The starting design is a nanobody modelled against a HIT family protein from Geobacteraceae, which it meets with all three CDR loops and part of its framework.

Target sequence: MLGFAKKCPFCSDEISHRILMEQGTVFAVEDLYPVTQGHLLVIPRRHTLDYFSMTDEERFDAQQMLLALREQIMRYDSTVQGFNIGVNCGPVAGQSILHAHIHLIPRREGIELFSRHFGYLGSSRS

Starting nanobody: EVQLLESGGGEVQPGGSLRLSCAASGFSVSDFPMSWYRQAPGKQREWVSTILRSGWTLYAESVKGRFTISRDNAKNTLYLQMSSLRAEDTAVYYCARIGPPGGSDDPDDLGSVWGQGTLVTVKP

Here is the predicted structure of the unmutated complex.
Amino acid sequence: MLGFAKKCPFCSDEISHRILMEQGTVFAVEDLYPVTQGHLLVIPRRHTLDYFSMTDEERFDAQQMLLALREQIMRYDSTVQGFNIGVNCGPVAGQSILHAHIHLIPRREGIELFSRHFGYLGSSRS
Amino acid sequence: EVQLLESGGGEVQPGGSLRLSCAASGFSVSDFPMSWYRQAPGKQREWVSTILRSGWTLYAESVKGRFTISRDNAKNTLYLQMSSLRAEDTAVYYCARIGPPGGSDDPDDLGSVWGQGTLVTVKP
């Protein structure tokens, strides 16, 4: 009956209440299943499949948002020493939500074995 | 039950300062991300700043360095300290509670957790 766009979590009316930062064509929310504390997603407002289908404007706005988030997070939280930035494009690459979203994953000095995991860009979740 | 009440708006000269307050009831301001938005006459609503549960603060580029978001958990109040005000900062300012991912039980609560707004006018 209803179209599949209704089921996209990033297109729902409820997403406006999850937005932590927005600028231009993109916004940021917390990841539902964070890899580390502060794991954010940068998401274009327009429903589009993945990074490759984003427009040049959307990629530029996403870049500006990622730079701003990094700067502000590091200024506030001195325990953050680095970030993973990545996009799962396609189900084989671990994309479970078919609306483009860029992961920004803050990383801290490895006081546990977590820092030894390779390729841990939320491959099992998004 | 969940209510947000903004105050502290008014007229100010360019370069001046104001402190906006948002008194919350029905929930603790430390349990949710809290945001300020603004809307100038004839313009779309614009995100201004957010404070996360962790205390991390985020700012729109247009206000970074001039505005400071904070909260007082004992008074259950969110603040926006505005300084170096400019004519383009003239707007109605709203506070909002931001729901966590997957944590909203009632989508209509998102509309009801906005305040009524407080007007800030920066004189020419």
């Amino acid at each position: 009956m209803l179209g599949f766009a209704k089921k996209c979590p990033f297109c729902s009316d409820e997403i406006s209440h999850r937005i932590l930062m927005e600028q231009g064509t993109v916004f940021a929310v917390e990841d539902l299943y964070p890899v580390t504390q502060g794991h954010l997603l940068v998401i274009p407002r327009r429903h589009t499949l993945d990074y490759f289908s984003m427009t040049d404007e959307e990629r530029f706005d996403a870049q500006q948002m990622l730079l701003a988030l990094r700067e502000q997070i590091m200024r506030y939280d001195s325990t953050v020493q680095g970030f993973n930035i990545g996009v799962n494009c396609g189900p084989v690459a671990g994309q479970s939500i078919l609306h483009a979203h860029i992961h920004l994953i803050p990383r801290r000095e490895g006081i546990e074995l977590f820092s030894r995991h390779f390729g841990y860009l939320g491959s099992s979740r998004s | 039950e969940v209510q947000l009440l903004e105050s502290g708006g008014g007229e100010v000269q360019p370069g001046g300062s104001l402190r906006l307050s948002c008194a919350a009831s029905g929930f603790s301001v430390s349990d949710f991300p809290m945001s300020w938005y603004r809307q100038a006459p004839g313009k779309q609503r614009e995100w201004v700043s957010t404070i996360l549960r962790s205390g991390w603060t985020l700012y729109a580029e247009s206000v970074k360095g001039r505005f400071t978001i904070s909260r007082d958990n004992a008074k259950n109040t969110l603040y926006l300290q505005m300084s170096s005000l400019r004519a383009e900062d003239t707007a109605v300012y709203y506070c909002a509670r931001i729901g966590p991912p997957g944590g909203s039980d009632d989508p209509d609560d998102l509309g009801s957790v906005w305040g009524q707004g407080t007007l800030v006018t920066v004189k020419p």

Residues are numbered sequentially along each chain, not by an antibody scheme. The binder's P33, W47, T50, L52 and L58 gather around target L20. Binder W56 lies against the target helix carrying I73 and Y76, while CDR3 reaches target H17, R18 and E30. All structures and binding effects here are computed rather than measured.

Is L to I at binder position 58 predicted to be a gain-of-affinity substitution? No, it reduces predicted affinity. In CDR2, L58 nestles among target L20, M21 and L69, whereas the isoleucine candidate has no reliable bound structure. Isoleucine is just as hydrophobic but branches closer to the backbone, so shape probably matters here.

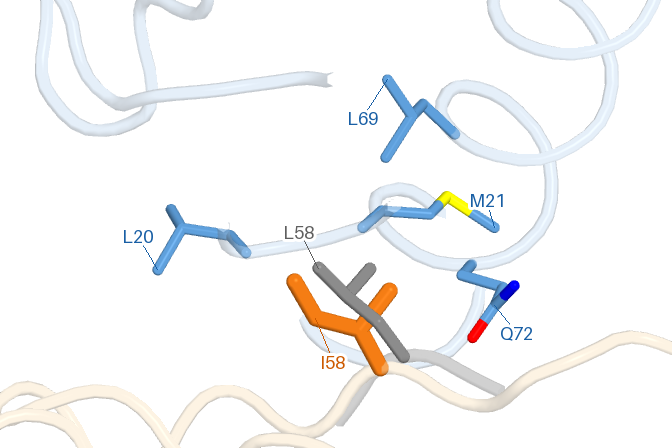
L to I at position 58, with the old side chain in gray, the new one in orange, and target L20, M21, L69 and Q72 in blue. These views use one predicted model apiece and draw its polar contacts as dashes; some don't hold up in repeat predictions, and the text doesn't count them.

Would you expect Y to Q at position 59, with I to T at position 98, to improve, impair or maintain binding? The pair is predicted to impair it. Binder Y59 hydrogen bonds through its backbone to target Q72, and binder I98 rests against target R18. The candidate cannot be placed with confidence, and neither substitution can be blamed alone.

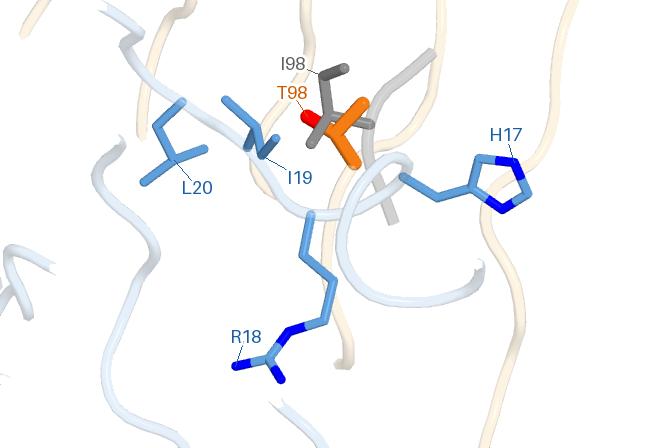
I to T at position 98, near target H17, R18, I19 and L20.

What is the expected affinity change for P to F at position 101? A decrease. This CDR3 proline sits against target E30, and with phenylalanine no dependable pose emerges. A large aromatic ring may be hard to fit beside that acidic residue.

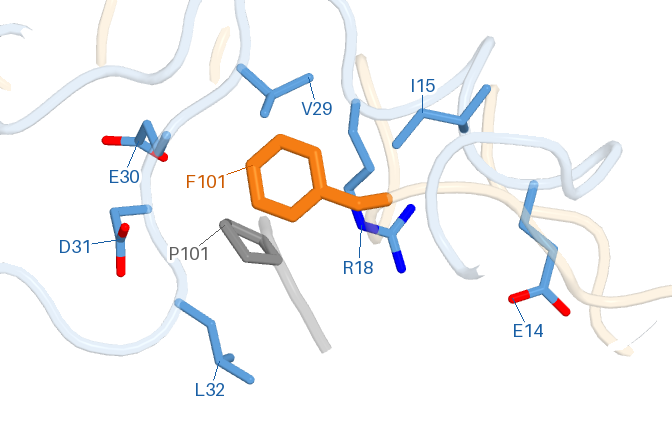
P to F at position 101, overlaid on the earlier pose near target R18, E30 and L32.

After W to N at position 56, does predicted binding go down? Yes, it does. The tryptophan touches target G38, I73, Y76 and D77 and hydrogen bonds to D77. The new candidate's placement is uncertain, but asparagine, though able to hydrogen bond, probably cannot replace so broad a surface.

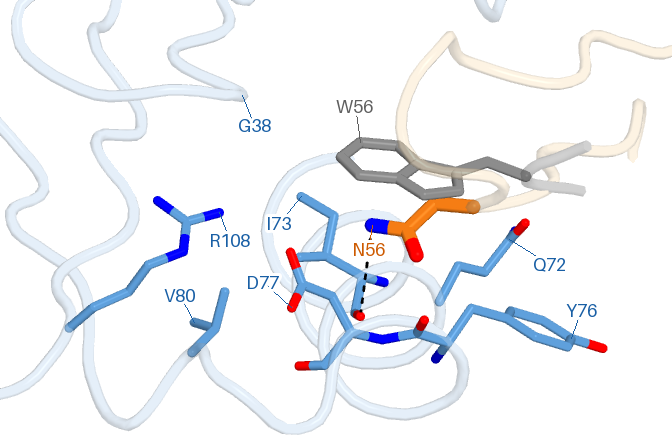
W to N at position 56, among target G38, I73, Y76 and D77.

Do T to F at position 50 and P to Y at position 107 bring a gain in affinity? No, predicted affinity falls. Binder T50 touches target L20 and hydrogen bonds to its backbone, while binder P107 only grazes target E14. Phenylalanine lacks threonine's hydroxyl, which could matter, but with two substitutions and no trustworthy pose the cause stays open.

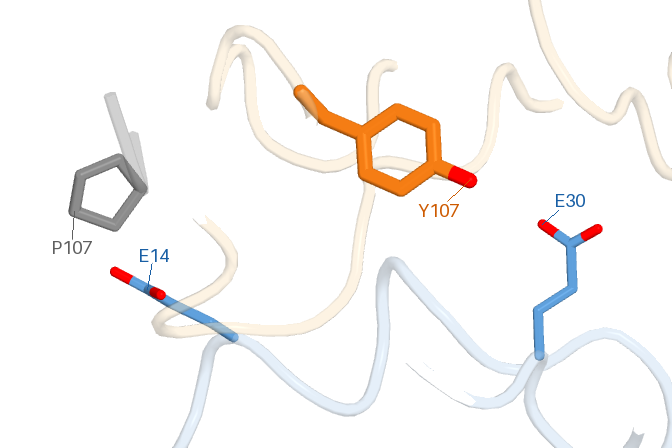
P to Y at position 107, overlaid on the earlier pose near target E14 and E30.

Is S to Y at position 104 likely to improve, impair or maintain binding? It is expected to impair it. The serine makes only glancing contact with target R18, and the tyrosine candidate has no clear placement, so the contacts do not explain the loss. The starting design remains the running best.

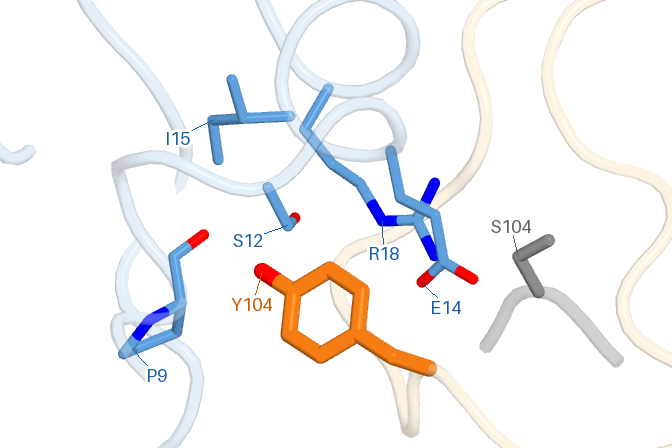
S to Y at position 104, overlaid on the earlier pose near target E14, I15 and R18.

What change in affinity should we expect from T to P at position 57? A large predicted increase. Threonine only brushes target Q72 and Y76, whereas proline settles against Y76. Elsewhere, binder S112 gains contact with target H17. Proline's ring suits an aromatic neighbor, and its restricted backbone may also steady the flanking binder residues W56 and L58. This candidate becomes the running best, and P57 is carried forward.

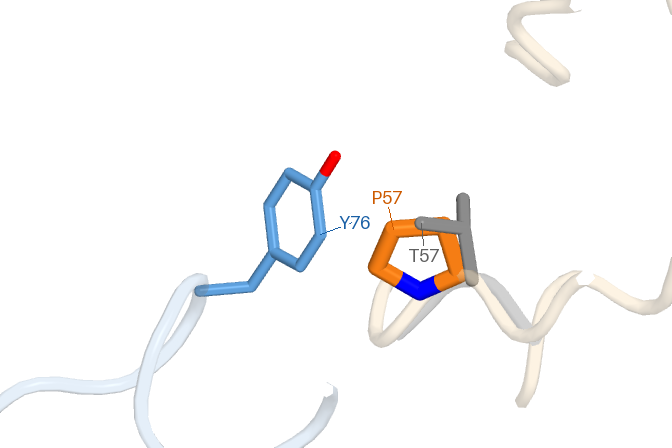
T to P at position 57, beside target Y76.

Does binding go down after Y to F at position 59? No, it is predicted to stay level. Both residues hydrogen bond to target Q72 through the backbone, which needs no tyrosine hydroxyl. The running best keeps Y59.

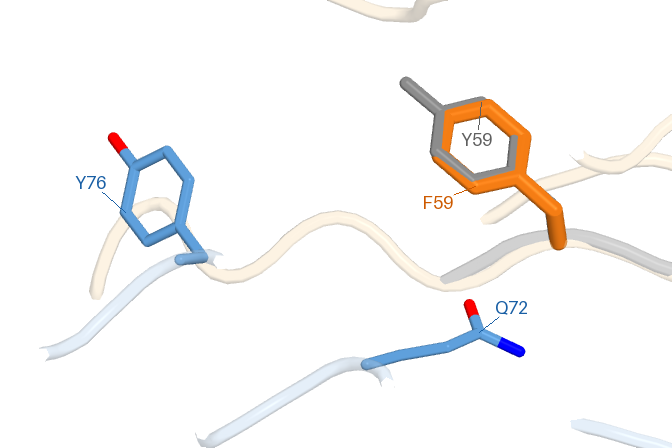
Y to F at position 59, near target Q72 and Y76.

Is G to L at position 99, with G to I at position 111, a gain-of-affinity pair? Yes, predicted affinity improves. Binder L99 keeps glycine's backbone-to-backbone hydrogen bond with target H17 and adds packing against H17 and R18. Binder position 111 goes from skimming those residues to having no steady target contact.

Elsewhere, binder W56 loses contact with target V80, and binder S112 loses a backbone hydrogen bond to target H17. Leucine covering the histidine ring and arginine's carbon chain is a plausible source of the gain, though neither substitution is tested alone. Both join the running best.

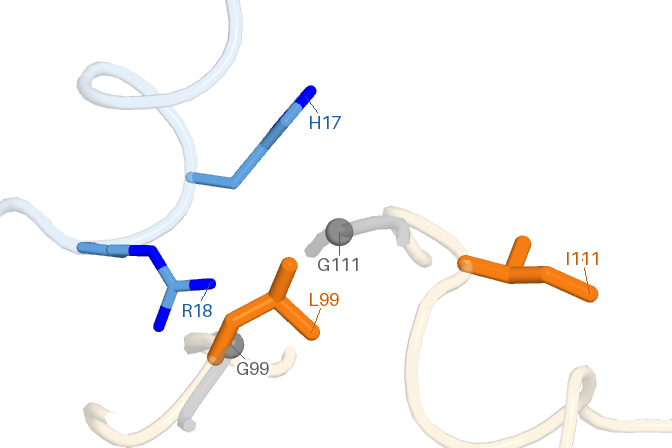
G to L at position 99 and G to I at position 111, with target H17 and R18.

Would S to Q at position 54 improve, impair or maintain binding? It is predicted to maintain it. Serine just reaches target Q37, and the longer glutamine only grazes Q37 and G38, apparently too lightly to matter. The running best keeps S54.

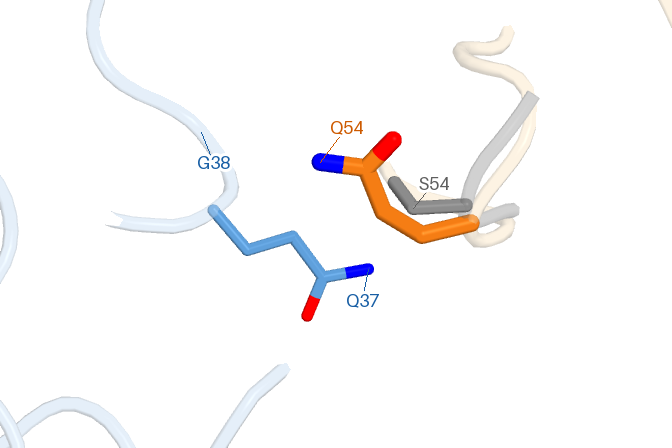
S to Q at position 54, near target Q37 and G38.

What is the expected affinity change for P to H at position 100 with S to T at position 112? None to speak of. Histidine gives up proline's backbone hydrogen bond to target R18 and brushes target E30. Threonine keeps serine's hydrogen bond to target H17 and trades packing there for a backbone hydrogen bond, while binder I111 comes to rest on H17. Gains and losses may cancel, and neither substitution is kept.

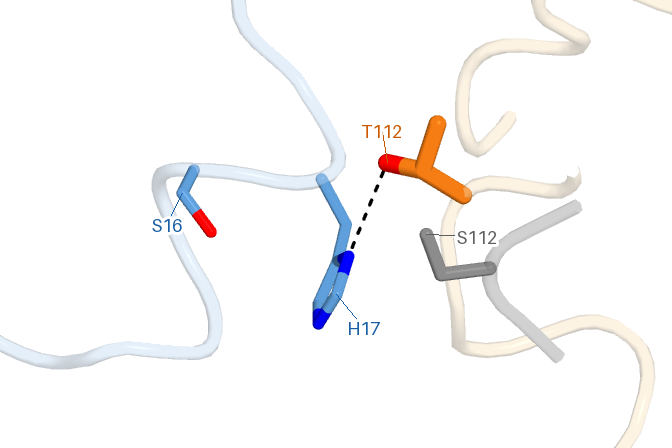
S to T at position 112, beside target S16 and H17.

After P to F at position 57 and Y to S at position 59, does predicted binding go down? Yes, sharply. The running best has P57 against target Y76 and the backbone of Y59 bonded to target Q72, but this candidate finds no convincing pose. Losing proline's compact rigidity could be responsible, although the pair alone cannot show that.

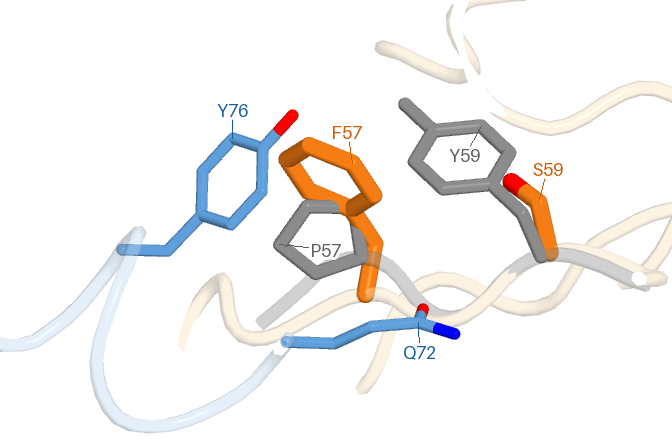
P to F at position 57 and Y to S at position 59, overlaid on the earlier pose near target Q72 and Y76.

Does P to Y at both positions 57 and 101 raise affinity? No, it greatly reduces predicted affinity. Binder P57 lies against target Y76, and binder P101 against target E30 and L32. With two tyrosines the complex cannot be modelled reliably. The result fits the earlier losses with aromatic rings at these positions, but their shares cannot be separated.

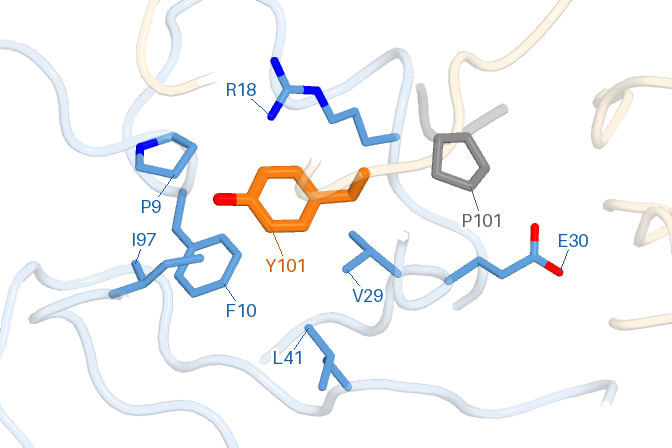
P to Y at position 101, with target P9, F10, R18, V29 and E30.

Should L to H at position 58 improve, impair or maintain binding? It is predicted to impair it severely. In the running best, this leucine presses against target L69. The histidine candidate has no secure placement, and its flat, polar ring probably suits the hydrophobic patch poorly.

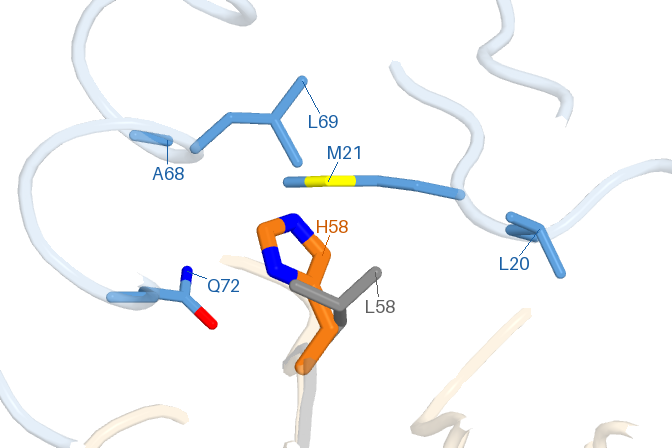
L to H at position 58, overlaid on the earlier pose near target L20, M21 and L69.

What affinity change is expected from P to K at position 100? Essentially none. The backbone hydrogen bond to target R18 disappears and lysine finds no lasting partner, while binder W56 regains contact with target V80. As with histidine here, that bond seems dispensable. The running best keeps P100.

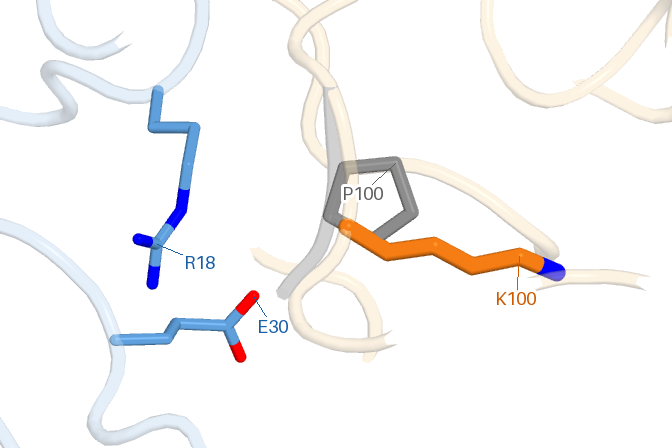
P to K at position 100, near target R18 and E30.

Does binding drop after P to S at both positions 33 and 101? No, it stays about level in the prediction. In CDR1, S33 retains only a light touch on target L20. Binder S101 exchanges packing against target E30 and L32 for a hydrogen bond to E30, a natural pairing of hydroxyl and carboxylate. Small polar residues seem tolerated here, at least together, but neither is carried forward.

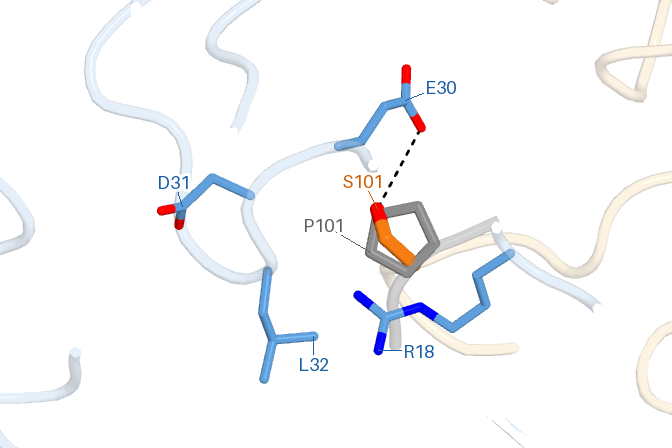
P to S at position 101, near target R18, E30, D31 and L32.

Is Y to S at position 59, on its own, a gain-of-affinity substitution? No, predicted affinity is about unchanged, and Y59 stays. Serine preserves the backbone hydrogen bond to target Q72, just as phenylalanine does. This points to P to F at position 57 as the likely cause of the large loss when the two are combined.

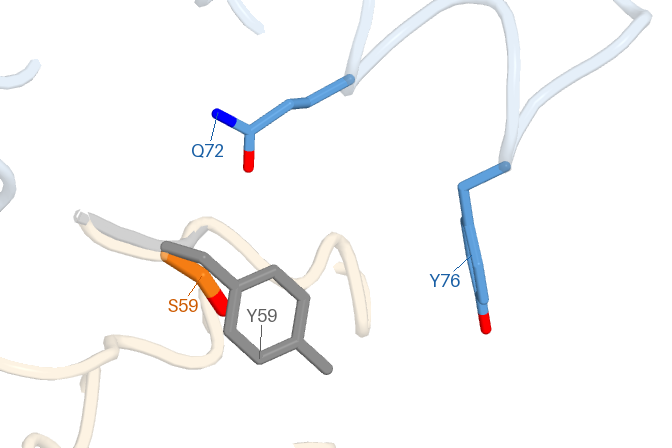
Y to S at position 59, near target Q72 and Y76.

Would you expect L to D at position 58 to improve, impair or maintain binding? It is predicted to impair it greatly. Leucine's contact with target L69 gives way to an uncertain pose. Burying a charge among hydrophobic residues is costly, and the isoleucine, histidine and aspartate candidates together suggest that this site needs both leucine's shape and its nonpolar character.

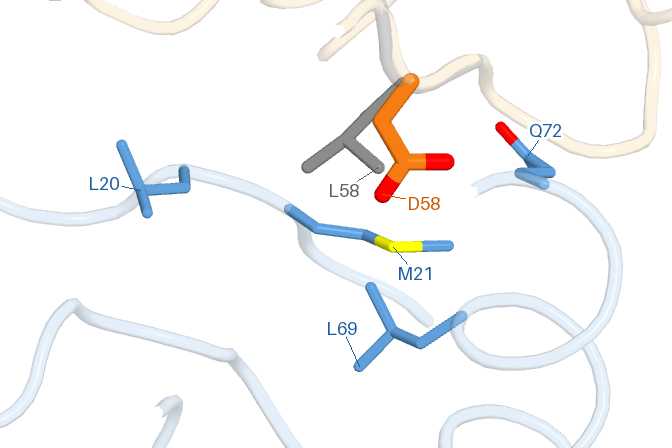
L to D at position 58, overlaid on the earlier pose near target L20, M21 and L69.

The best design overall carries T to P at position 57, G to L at position 99 and G to I at position 111. It is predicted to bind far better than the start, with a confidently modelled interface.

Final nanobody: EVQLLESGGGEVQPGGSLRLSCAASGFSVSDFPMSWYRQAPGKQREWVSTILRSGWPLYAESVKGRFTISRDNAKNTLYLQMSSLRAEDTAVYYCARILPPGGSDDPDDLISVWGQGTLVTVKP

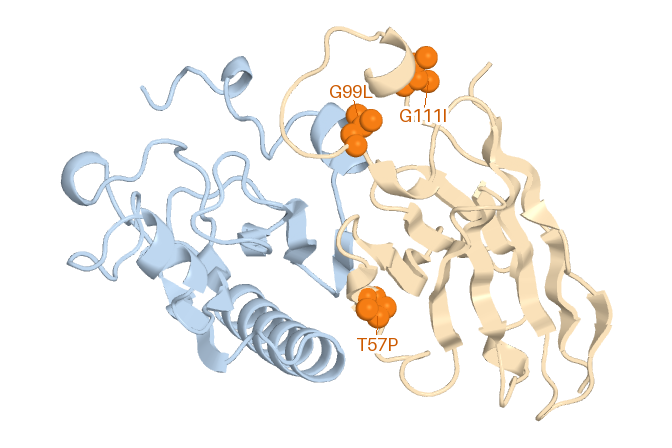
The final complex, with the target in pale blue, the binder in pale orange and the side chains that differ from the start as orange spheres.

Against this target, the predictions favor a closely fitted CDR2: a broad tryptophan at 56 against target I73 and D77, a compact proline at 57 against target Y76, and leucine at 58 against target L69. In CDR3 they favor leucine at 99 over target H17 and R18, at least alongside binder I111. The binder's W47, T50 and L52 enclose target L20, and its Y37, R53 and K64 make polar contacts with target E22, E30 and E71 respectively, though none of these binder positions is tested alone.

The predictions leave more freedom at binder position 59, which bonds through its backbone, and at 54 and 100. They argue against shrinking W56, putting a polar, charged or differently branched residue at 58, and placing bulky aromatic rings at 101, 104 and probably 57.